User: How does a binder grip a helical surface where greasy valine and methionine side chains lie among aspartates and glutamates? That is the problem at this site on an orphan protein from Shewanella, and my starting point is a 94-residue minibinder.

Target: MKTLSAVITLSALMSFATFADESTLPPAPANDIAQLTEVCQQMASEDQVENAELKQYVLDCVNDQLTEMGYQTVKELN

Starting binder: SIPFEIQKAIVRIRRLLRKILDQGEPISEEQRRELEELIEVLVQLLHKALNGEIPEEEREEILEILKSIEEGVKSGEYLDKIPEWIRRLRRFVQ

Backbone model:
């Protein structure tokens, strides 16, 4: 009983080590966010994104890059 | 500016690659053509940037990465490795 219970418990703890949790990622440097924002704004202009969709387009574009770079995403941009 | 345009090309390439890798289908000819065009833009921009401001060792690394990306796109192989290669390039433009 003791040895089987200990093995099962240890296995469950090991399984928890492979979850994705954004709160453990570092925040992005402000300069990186600013540079990506300018890039994504230019892309929106080139892609003729309408004003009503502009904020969401730029936010999604920046956050896609932040995720790829290993940073927390942001909830809004200036 | 050249650094800004390089970053924009990188962002466009990564977004297209993510779409391709996530779709669960082989890359289409239209997607391949679009990716090749974006990579050609990046190549031209980096050649301009290399003309006087990048140490020789960094220049050689950039050129090897670009060669690997171009071959991977043309063959349709190694598409899943291109994101790491792009991440290495981003270091040089920051």
């Amino acid at each position: 009983m003791k040895t089987l219970s200990a093995v099962i418990t240890l296995s469950a703890l090991m399984s928890f080590a492979t979850f994705a949790d954004e709160s453990t990622l570092p925040p992005a440097p402000a300069n990186d966010i600013a540079q990506l924002t300018e890039v994504c704004q230019q892309m929106a202009s080139e892609d003729q994104v309408e004003n009503a969709e502009l904020k969401q387009y730029v936010l999604d574009c920046v956050n896609d890059q932040l995720t790829e770079m290993g940073y927390q995403t942001v909830k809004e941009l200036n | 500016s050249i650094p800004f345009e390089i970053q924009k090309a990188i962002v466009r390439i990564r977004r297209l690659l993510r779409k391709i890798l996530d779709q669960g289908e082989p890359i289409s000819e239209e997607q391949r053509r679009e990716l090749e065009e974006l990579i050609e833009v990046l190549v031209q921009l980096l050649h301009k940037a290399l003309n006087g401001e990048i140490p020789e060792e960094e220049r050689e690394e950039i050129l090897e990465i670009l060669k690997s990306i171009e071959e991977g796109v043309k063959s349709g192989e190694y598409l899943d490795k291109i994101p790491e290669w792009i991440r290495r390039l981003r270091r040089f433009v920051q």

Expert: It has to cover the nonpolar patch without stranding charges away from water. Here the binder's first helix lays Phe4 and Val11 around target Val39, while its Lys8, Arg12, Arg14, Arg15 and Arg18 meet the acids. Arg90, on its fourth helix, reaches target Gln65 and Met69. All the structures and binding effects we discuss come from computation rather than measurement.

User: For the first round, what is the net effect of Glu84Tyr on binding?

Expert: No net effect is predicted. Position 84 lies on the binder's fourth helix, and neither the glutamate nor the tyrosine keeps a steady contact with the target. The starting design remains the running best.

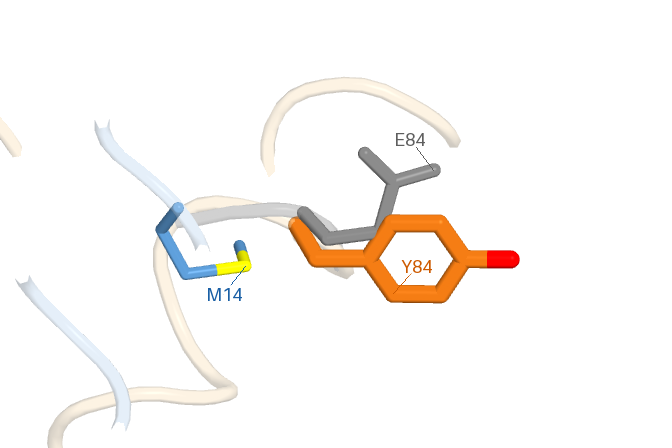
Glu84Tyr with target Met14, the old binder laid onto the new pose; close-ups show the old side chain in gray, the new in orange and target residues in blue. These views use one predicted model apiece and draw its polar contacts as dashes; only those that persist from model to model count as bonds in the text.

User: Does Arg18Asn reduce the binder's affinity?

Expert: No, predicted affinity seems steady. Arg18, on the first helix, forms a salt bridge with target Asp64, while the short, neutral asparagine finds no lasting partner. That bridge appears dispensable in this design. The change is not kept.

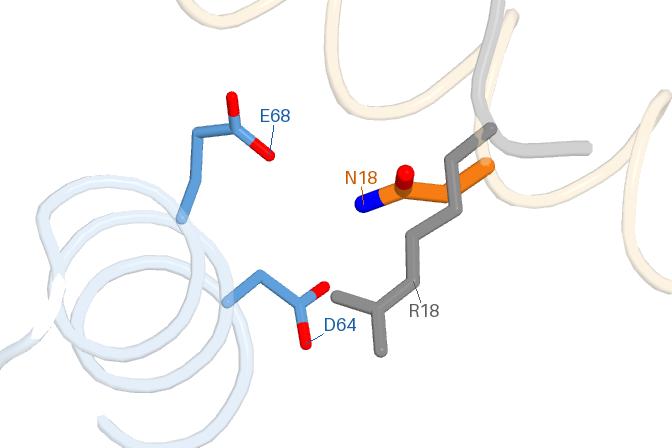
Arg18Asn with target Asp64 and Glu68.

User: Should I expect Gln7Asn to leave binding intact, or change it?

Expert: Expect it to stay intact. On the first helix, Gln7 only grazes target Gln35 and Val39, whereas asparagine rests against Val39. Binder Arg15 also trades its salt bridge with target Asp64 for a hydrogen bond to target Tyr57. These shifts may cancel, and the running best stays as it is.

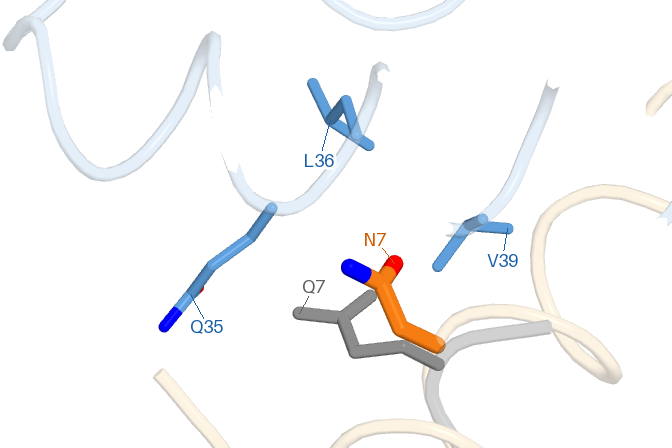
Gln7Asn with target Gln35, Leu36 and Val39.

User: Before I put Lys8Pro on the order sheet, does it hurt binding?

Expert: Yes, predicted binding suffers badly. Lys8 lies across target Val39, Met43 and Glu46, pairing its charge with Glu46. Proline keeps only Val39, and the pose shifts: some new contacts form, but binder Arg12 and Arg18 lose their bridges to target Asp47 and Asp64, respectively. Proline may also distort the first helix. Lysine stays.

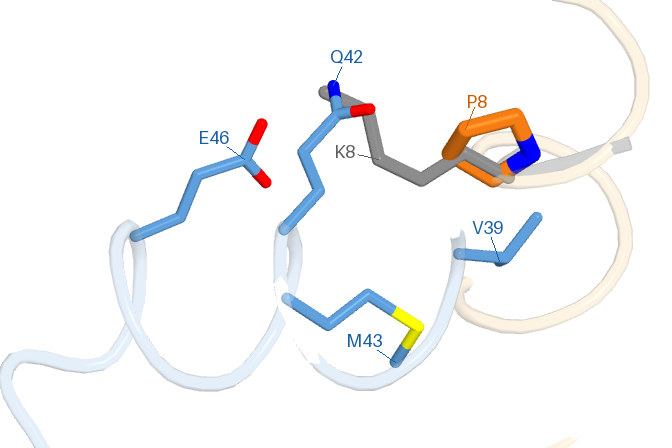
Lys8Pro with target Val39, Gln42, Met43 and Glu46.

User: What is the net effect of altering the running best with Arg14Ile?

Expert: A net gain in predicted binding. Arg14, on the first helix, both leans on target Glu68 and forms a salt bridge with it; isoleucine keeps just the packing. Binder Ile86 now also meets Glu68, and binder Gln7 hydrogen-bonds to target Gln35.

Against that, binder Arg18 loses target Asp64, binder Arg90 loses its hydrogen bond to target Gln65, and binder Glu5 approaches the like-charged target Glu46. Perhaps a compact nonpolar side chain lets the surfaces fit better, though the contacts alone don't settle it. Arg14Ile is carried forward.

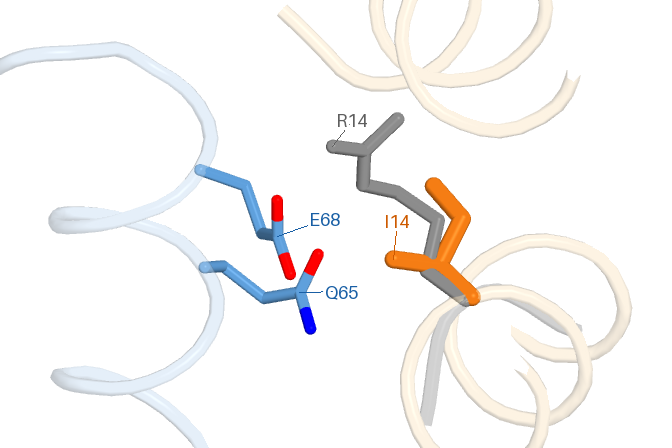
Arg14Ile with target Gln65 and Glu68.

User: Does Arg18Asn reduce affinity in this new running best?

Expert: Yes, predicted affinity falls sharply. Arg18 now forms a salt bridge with target Glu68. Asparagine offers only a hydrogen bond there, and binder Ile14 loses its contact with that glutamate. Arg18 has probably inherited the charge pairing that Arg14 supplied, which would explain why a previously harmless change is now costly. Arg18 stays.

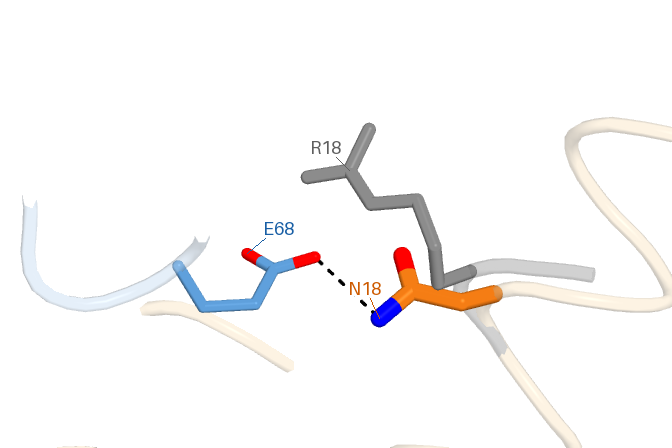
Arg18Asn with target Glu68.

User: Should I expect Val11Glu to leave binding intact?

Expert: No, expect a change much for the worse. Val11 sits at the centre of the first helix's binding face, against target Val39, Met43 and Gln65. With glutamate, no reliable bound arrangement emerges. Burying a negative charge on a greasy patch ringed by acids is a likely cause. Valine stays.

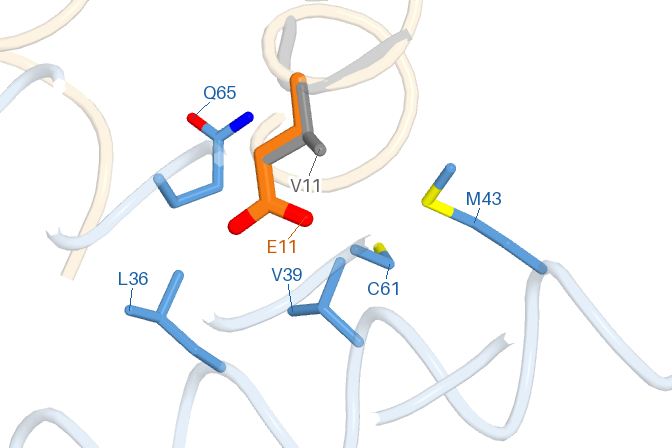
Val11Glu, laid onto the earlier design's pose, with target Leu36, Val39, Met43, Cys61 and Gln65.

User: Before I order Arg12Lys, does it hurt binding?

Expert: Yes, modelled binding suffers greatly. Arg12, also on the first helix, rests on target Met43, hydrogen-bonds to its backbone and bridges to target Glu46 and Asp47. Lysine keeps the packing and Glu46 but loses the backbone bond and Asp47. Its single amine apparently cannot replace arginine's broad guanidinium group, so the change is dropped.

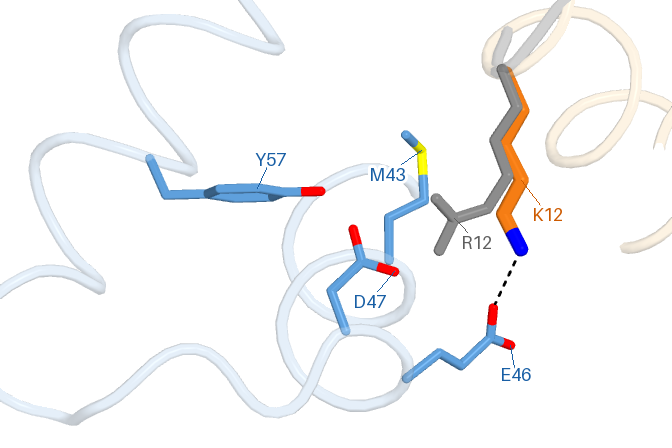
Arg12Lys with target Met43, Glu46, Asp47 and Tyr57.

User: What is the net effect of Arg15Lys?

Expert: A net loss in predicted binding. One helical turn further on, Arg15 lies against target Cys61 and pairs with target Asp64. Lysine merely brushes target Met43, Tyr57 and Gln65. The charge is the same, so reach and shape seem to matter. Arginine stays.

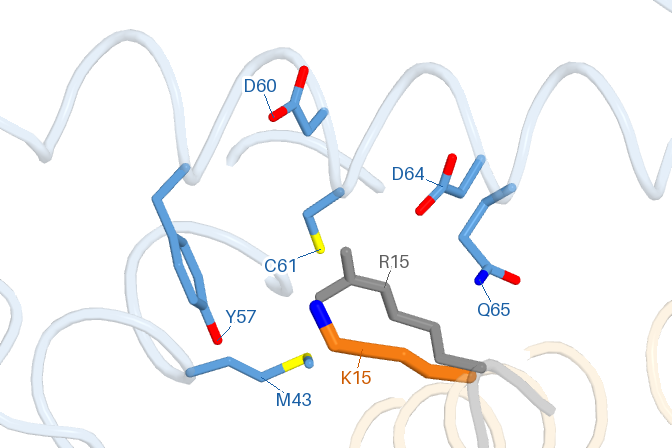
Arg15Lys with target Met43, Tyr57, Asp60, Cys61, Asp64 and Gln65.

User: Does Arg12Gly reduce affinity?

Expert: Yes, computed affinity drops steeply. Glycine has no side chain to replace arginine's hold on target Met43, Glu46 and Asp47, and the binder can no longer be placed with confidence. Glycine may loosen the helix too, but the lysine result suggests that lost contacts are damaging enough. The running best is unchanged.

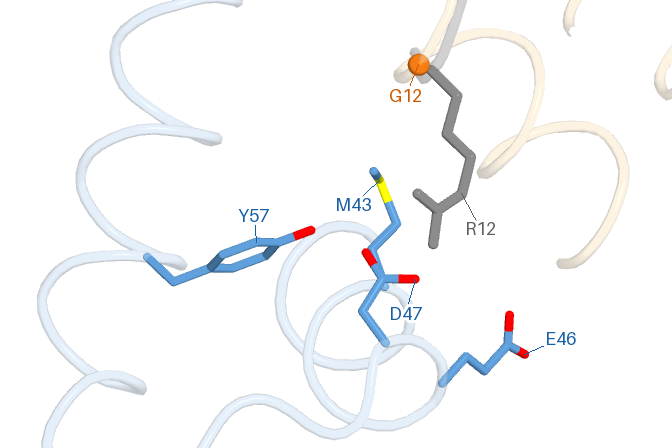
Arg12Gly with target Met43, Glu46, Asp47 and Tyr57.

User: Would Lys8Leu leave binding intact, or change it?

Expert: It is predicted to change it greatly, for the worse. Lysine offers a hydrocarbon stem to target Val39 and Met43 and a charged tip to target Glu46; the leucine variant finds no convincing docking position. Since leucine suits helices, the missing charge or the branched shape is the likelier problem. Lys8 stays.

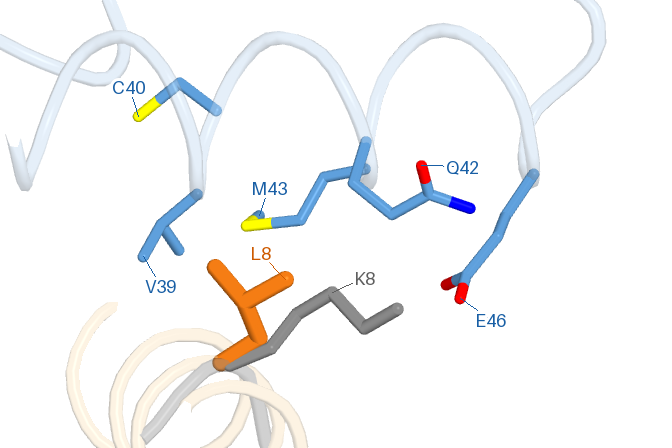
Lys8Leu, laid onto the earlier design's pose, with target Val39, Cys40, Gln42, Met43 and Glu46.

User: Before I order Gln7Asn on top of Arg14Ile, does it hurt binding?

Expert: No, it is actually predicted to help. Gln7 hydrogen-bonds to target Gln35, while the shorter asparagine just skims target Val39, and binder Ile86 loses its contact with target Glu68. These contacts don't explain the gain. The change, neutral in the starting design, now joins Arg14Ile in the running best.

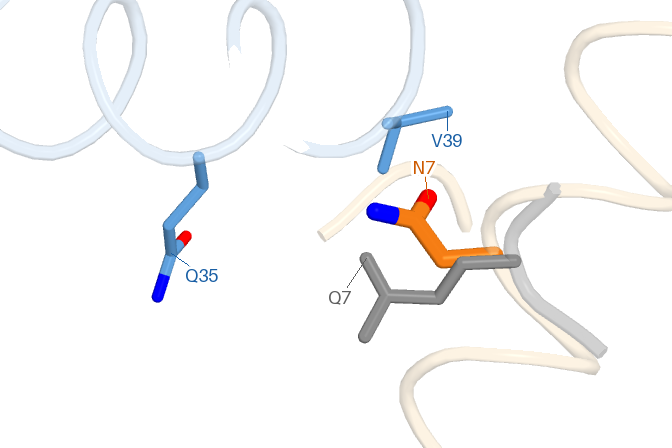
Gln7Asn with target Gln35 and Val39.

User: What is the net effect when that design takes Val11Gln?

Expert: A large net loss in predicted binding. Glutamine still touches target Val39 and Gln65 but gives up Met43. New packing by binder Arg15 on target Gln65 and binder Arg90 on target Met69 does not compensate. Even an uncharged polar group fares poorly, which suggests this spot needs a compact nonpolar one. Valine stays.

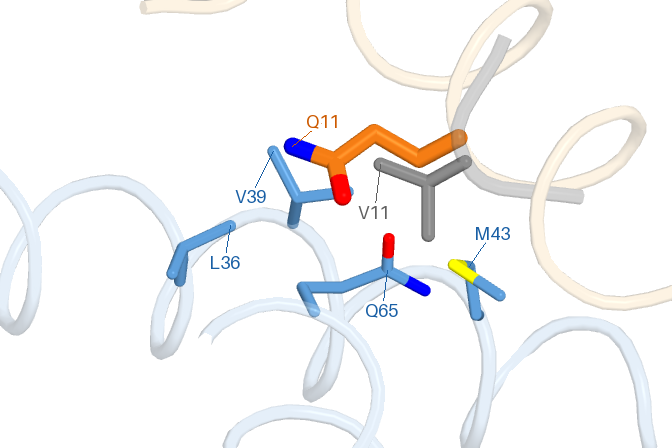
Val11Gln with target Leu36, Val39, Met43 and Gln65.

User: Does Arg18Met reduce affinity?

Expert: Yes, predicted affinity decreases. Methionine lies against target Asp64 and Glu68 but cannot make arginine's salt bridge to Glu68. Binder Arg90 picks up a bridge to that glutamate and binder Ile86 touches it, while binder Ile14 loses contact. As with asparagine, removing the charge at 18 seems costly once Ile14 is present. The change is dropped.

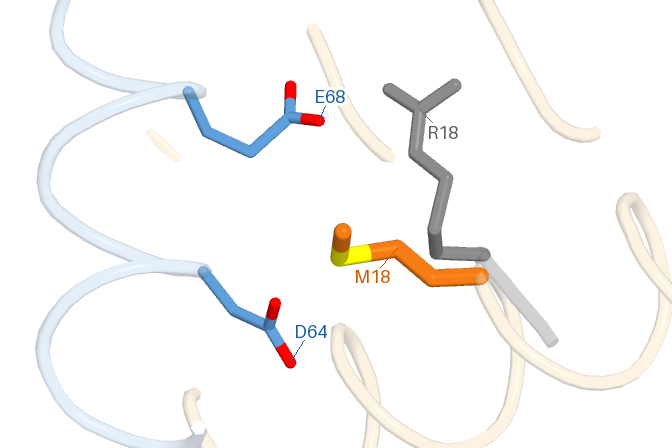
Arg18Met with target Asp64 and Glu68.

User: With Asn7 in place, should I expect Arg12Lys to leave binding intact?

Expert: No, expect it to become much worse. Lysine again keeps the packing on target Met43 and the bridge to target Glu46, but misses the target's Asp47 and Met43 backbone. The preference for arginine holds in both backgrounds, and Arg12 stays.

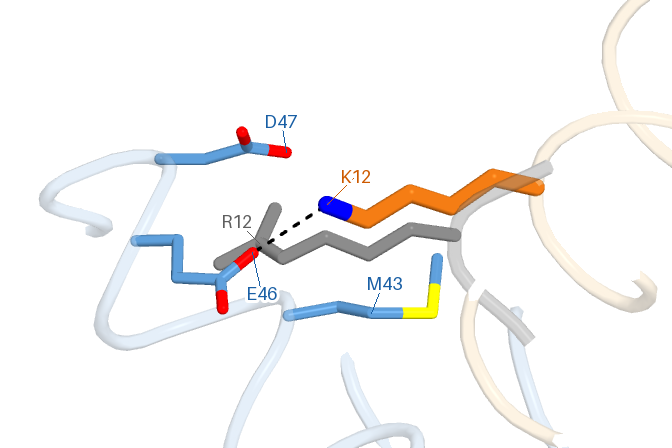
Arg12Lys with target Met43, Glu46 and Asp47.

User: Before Phe4Tyr goes on the order sheet, does it hurt binding?

Expert: Yes, predicted binding suffers severely. Near the start of the first helix, Phe4 nestles against target Glu38, Val39 and Gln42. Tyrosine keeps all that and adds a hydrogen bond to the Glu38 backbone, so the contacts don't account for the loss. The cost of taking its hydroxyl out of water is one possibility. Phe4 stays.

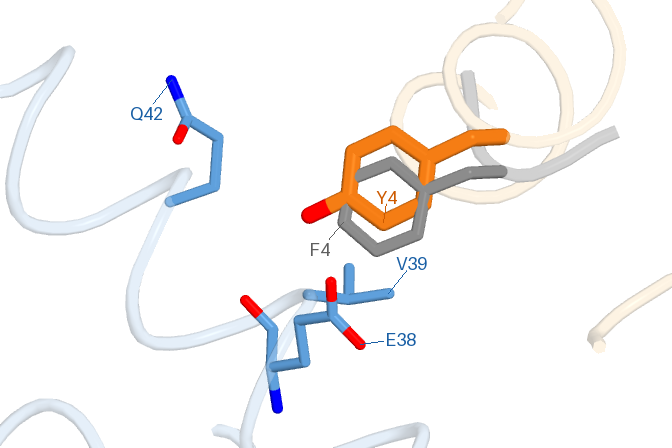
Phe4Tyr with target Glu38, Val39 and Gln42.

User: What is the net effect of Phe4Ile?

Expert: No net effect is predicted. Isoleucine covers the same target residues, Glu38, Val39 and Gln42, and binder Lys8 gains a hydrogen bond to Gln42. Nonpolar bulk seems sufficient here, with or without a ring. The running best keeps phenylalanine.

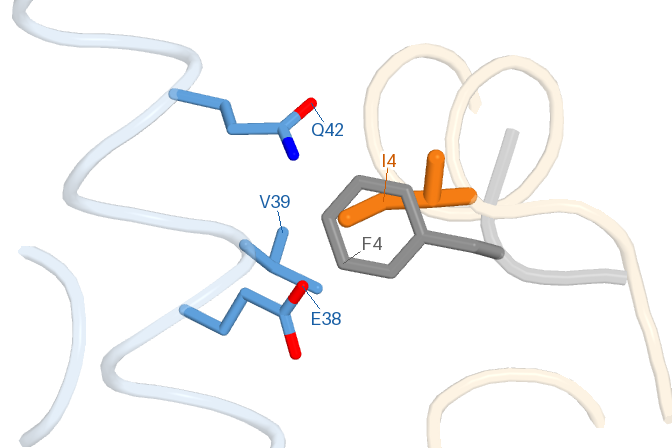
Phe4Ile with target Glu38, Val39 and Gln42.

User: Does Lys8His reduce affinity?

Expert: Yes, modelled affinity decreases a great deal. Lys8 now lies along target Val39, Gln42, Met43 and Glu46. Histidine keeps Val39 and Gln42, loses Met43, and replaces the Glu46 salt bridge with a hydrogen bond; binder Asn7 settles closer on target Val39. Histidine is shorter and mostly uncharged, so, like proline and leucine, it probably lacks the needed combination of reach and charge. Lysine stays.

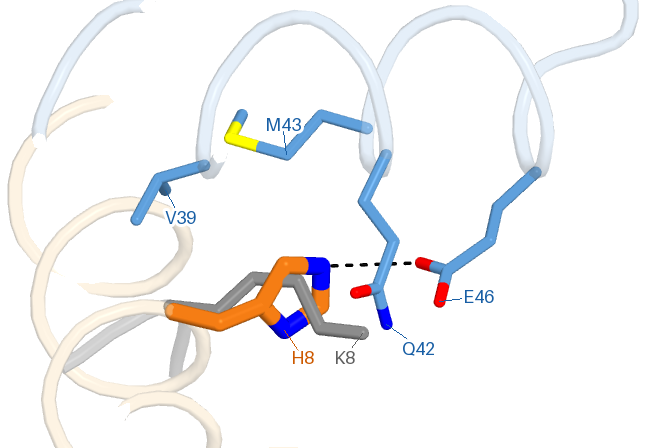
Lys8His with target Val39, Gln42, Met43 and Glu46.

User: Which design comes out best overall?

Expert: The one carrying Arg14Ile and Gln7Asn. It is predicted to bind far better than the start, and its interface is modelled with confidence.

Final binder: SIPFEINKAIVRIIRLLRKILDQGEPISEEQRRELEELIEVLVQLLHKALNGEIPEEEREEILEILKSIEEGVKSGEYLDKIPEWIRRLRRFVQ

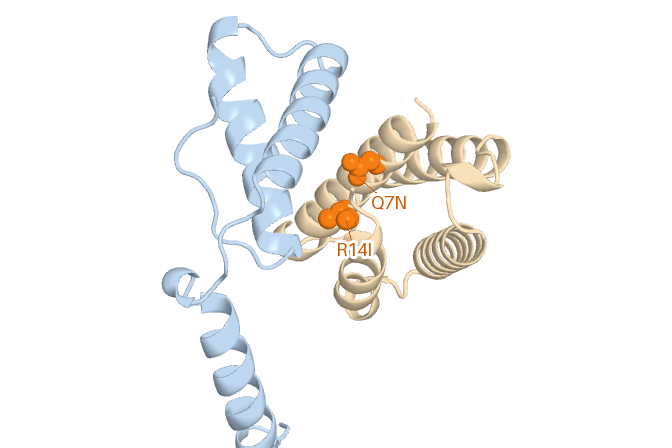
The whole final complex, with the target in pale blue, the binder in pale orange and the changed side chains, Asn7 and Ile14, as orange spheres.

User: So what does this target want from a binder?

Expert: The predictions favor a helix with nonpolar anchors flanked by long, positive side chains. Binder position 4 suits phenylalanine or isoleucine against target Glu38, Val39 and Gln42, and position 11 suits valine over target Val39 and Met43. They favor lysine at 8, spanning that patch to target Glu46; arginine at 12 for target Glu46, Asp47 and the Met43 backbone; and arginine at 15 for target Cys61 and Asp64.

At binder position 14 they prefer isoleucine to arginine. In that setting they also favor arginine at 18, paired with target Glu68, and asparagine at 7, although both choices look neutral in the starting design.

They argue against polar side chains at 11, tyrosine at 4, proline, leucine or histidine at 8, glycine at 12, and removing the charge from both 14 and 18. They also disfavor lysine in place of arginine at 12 or 15, where the shape of the charged group appears to matter along with its sign.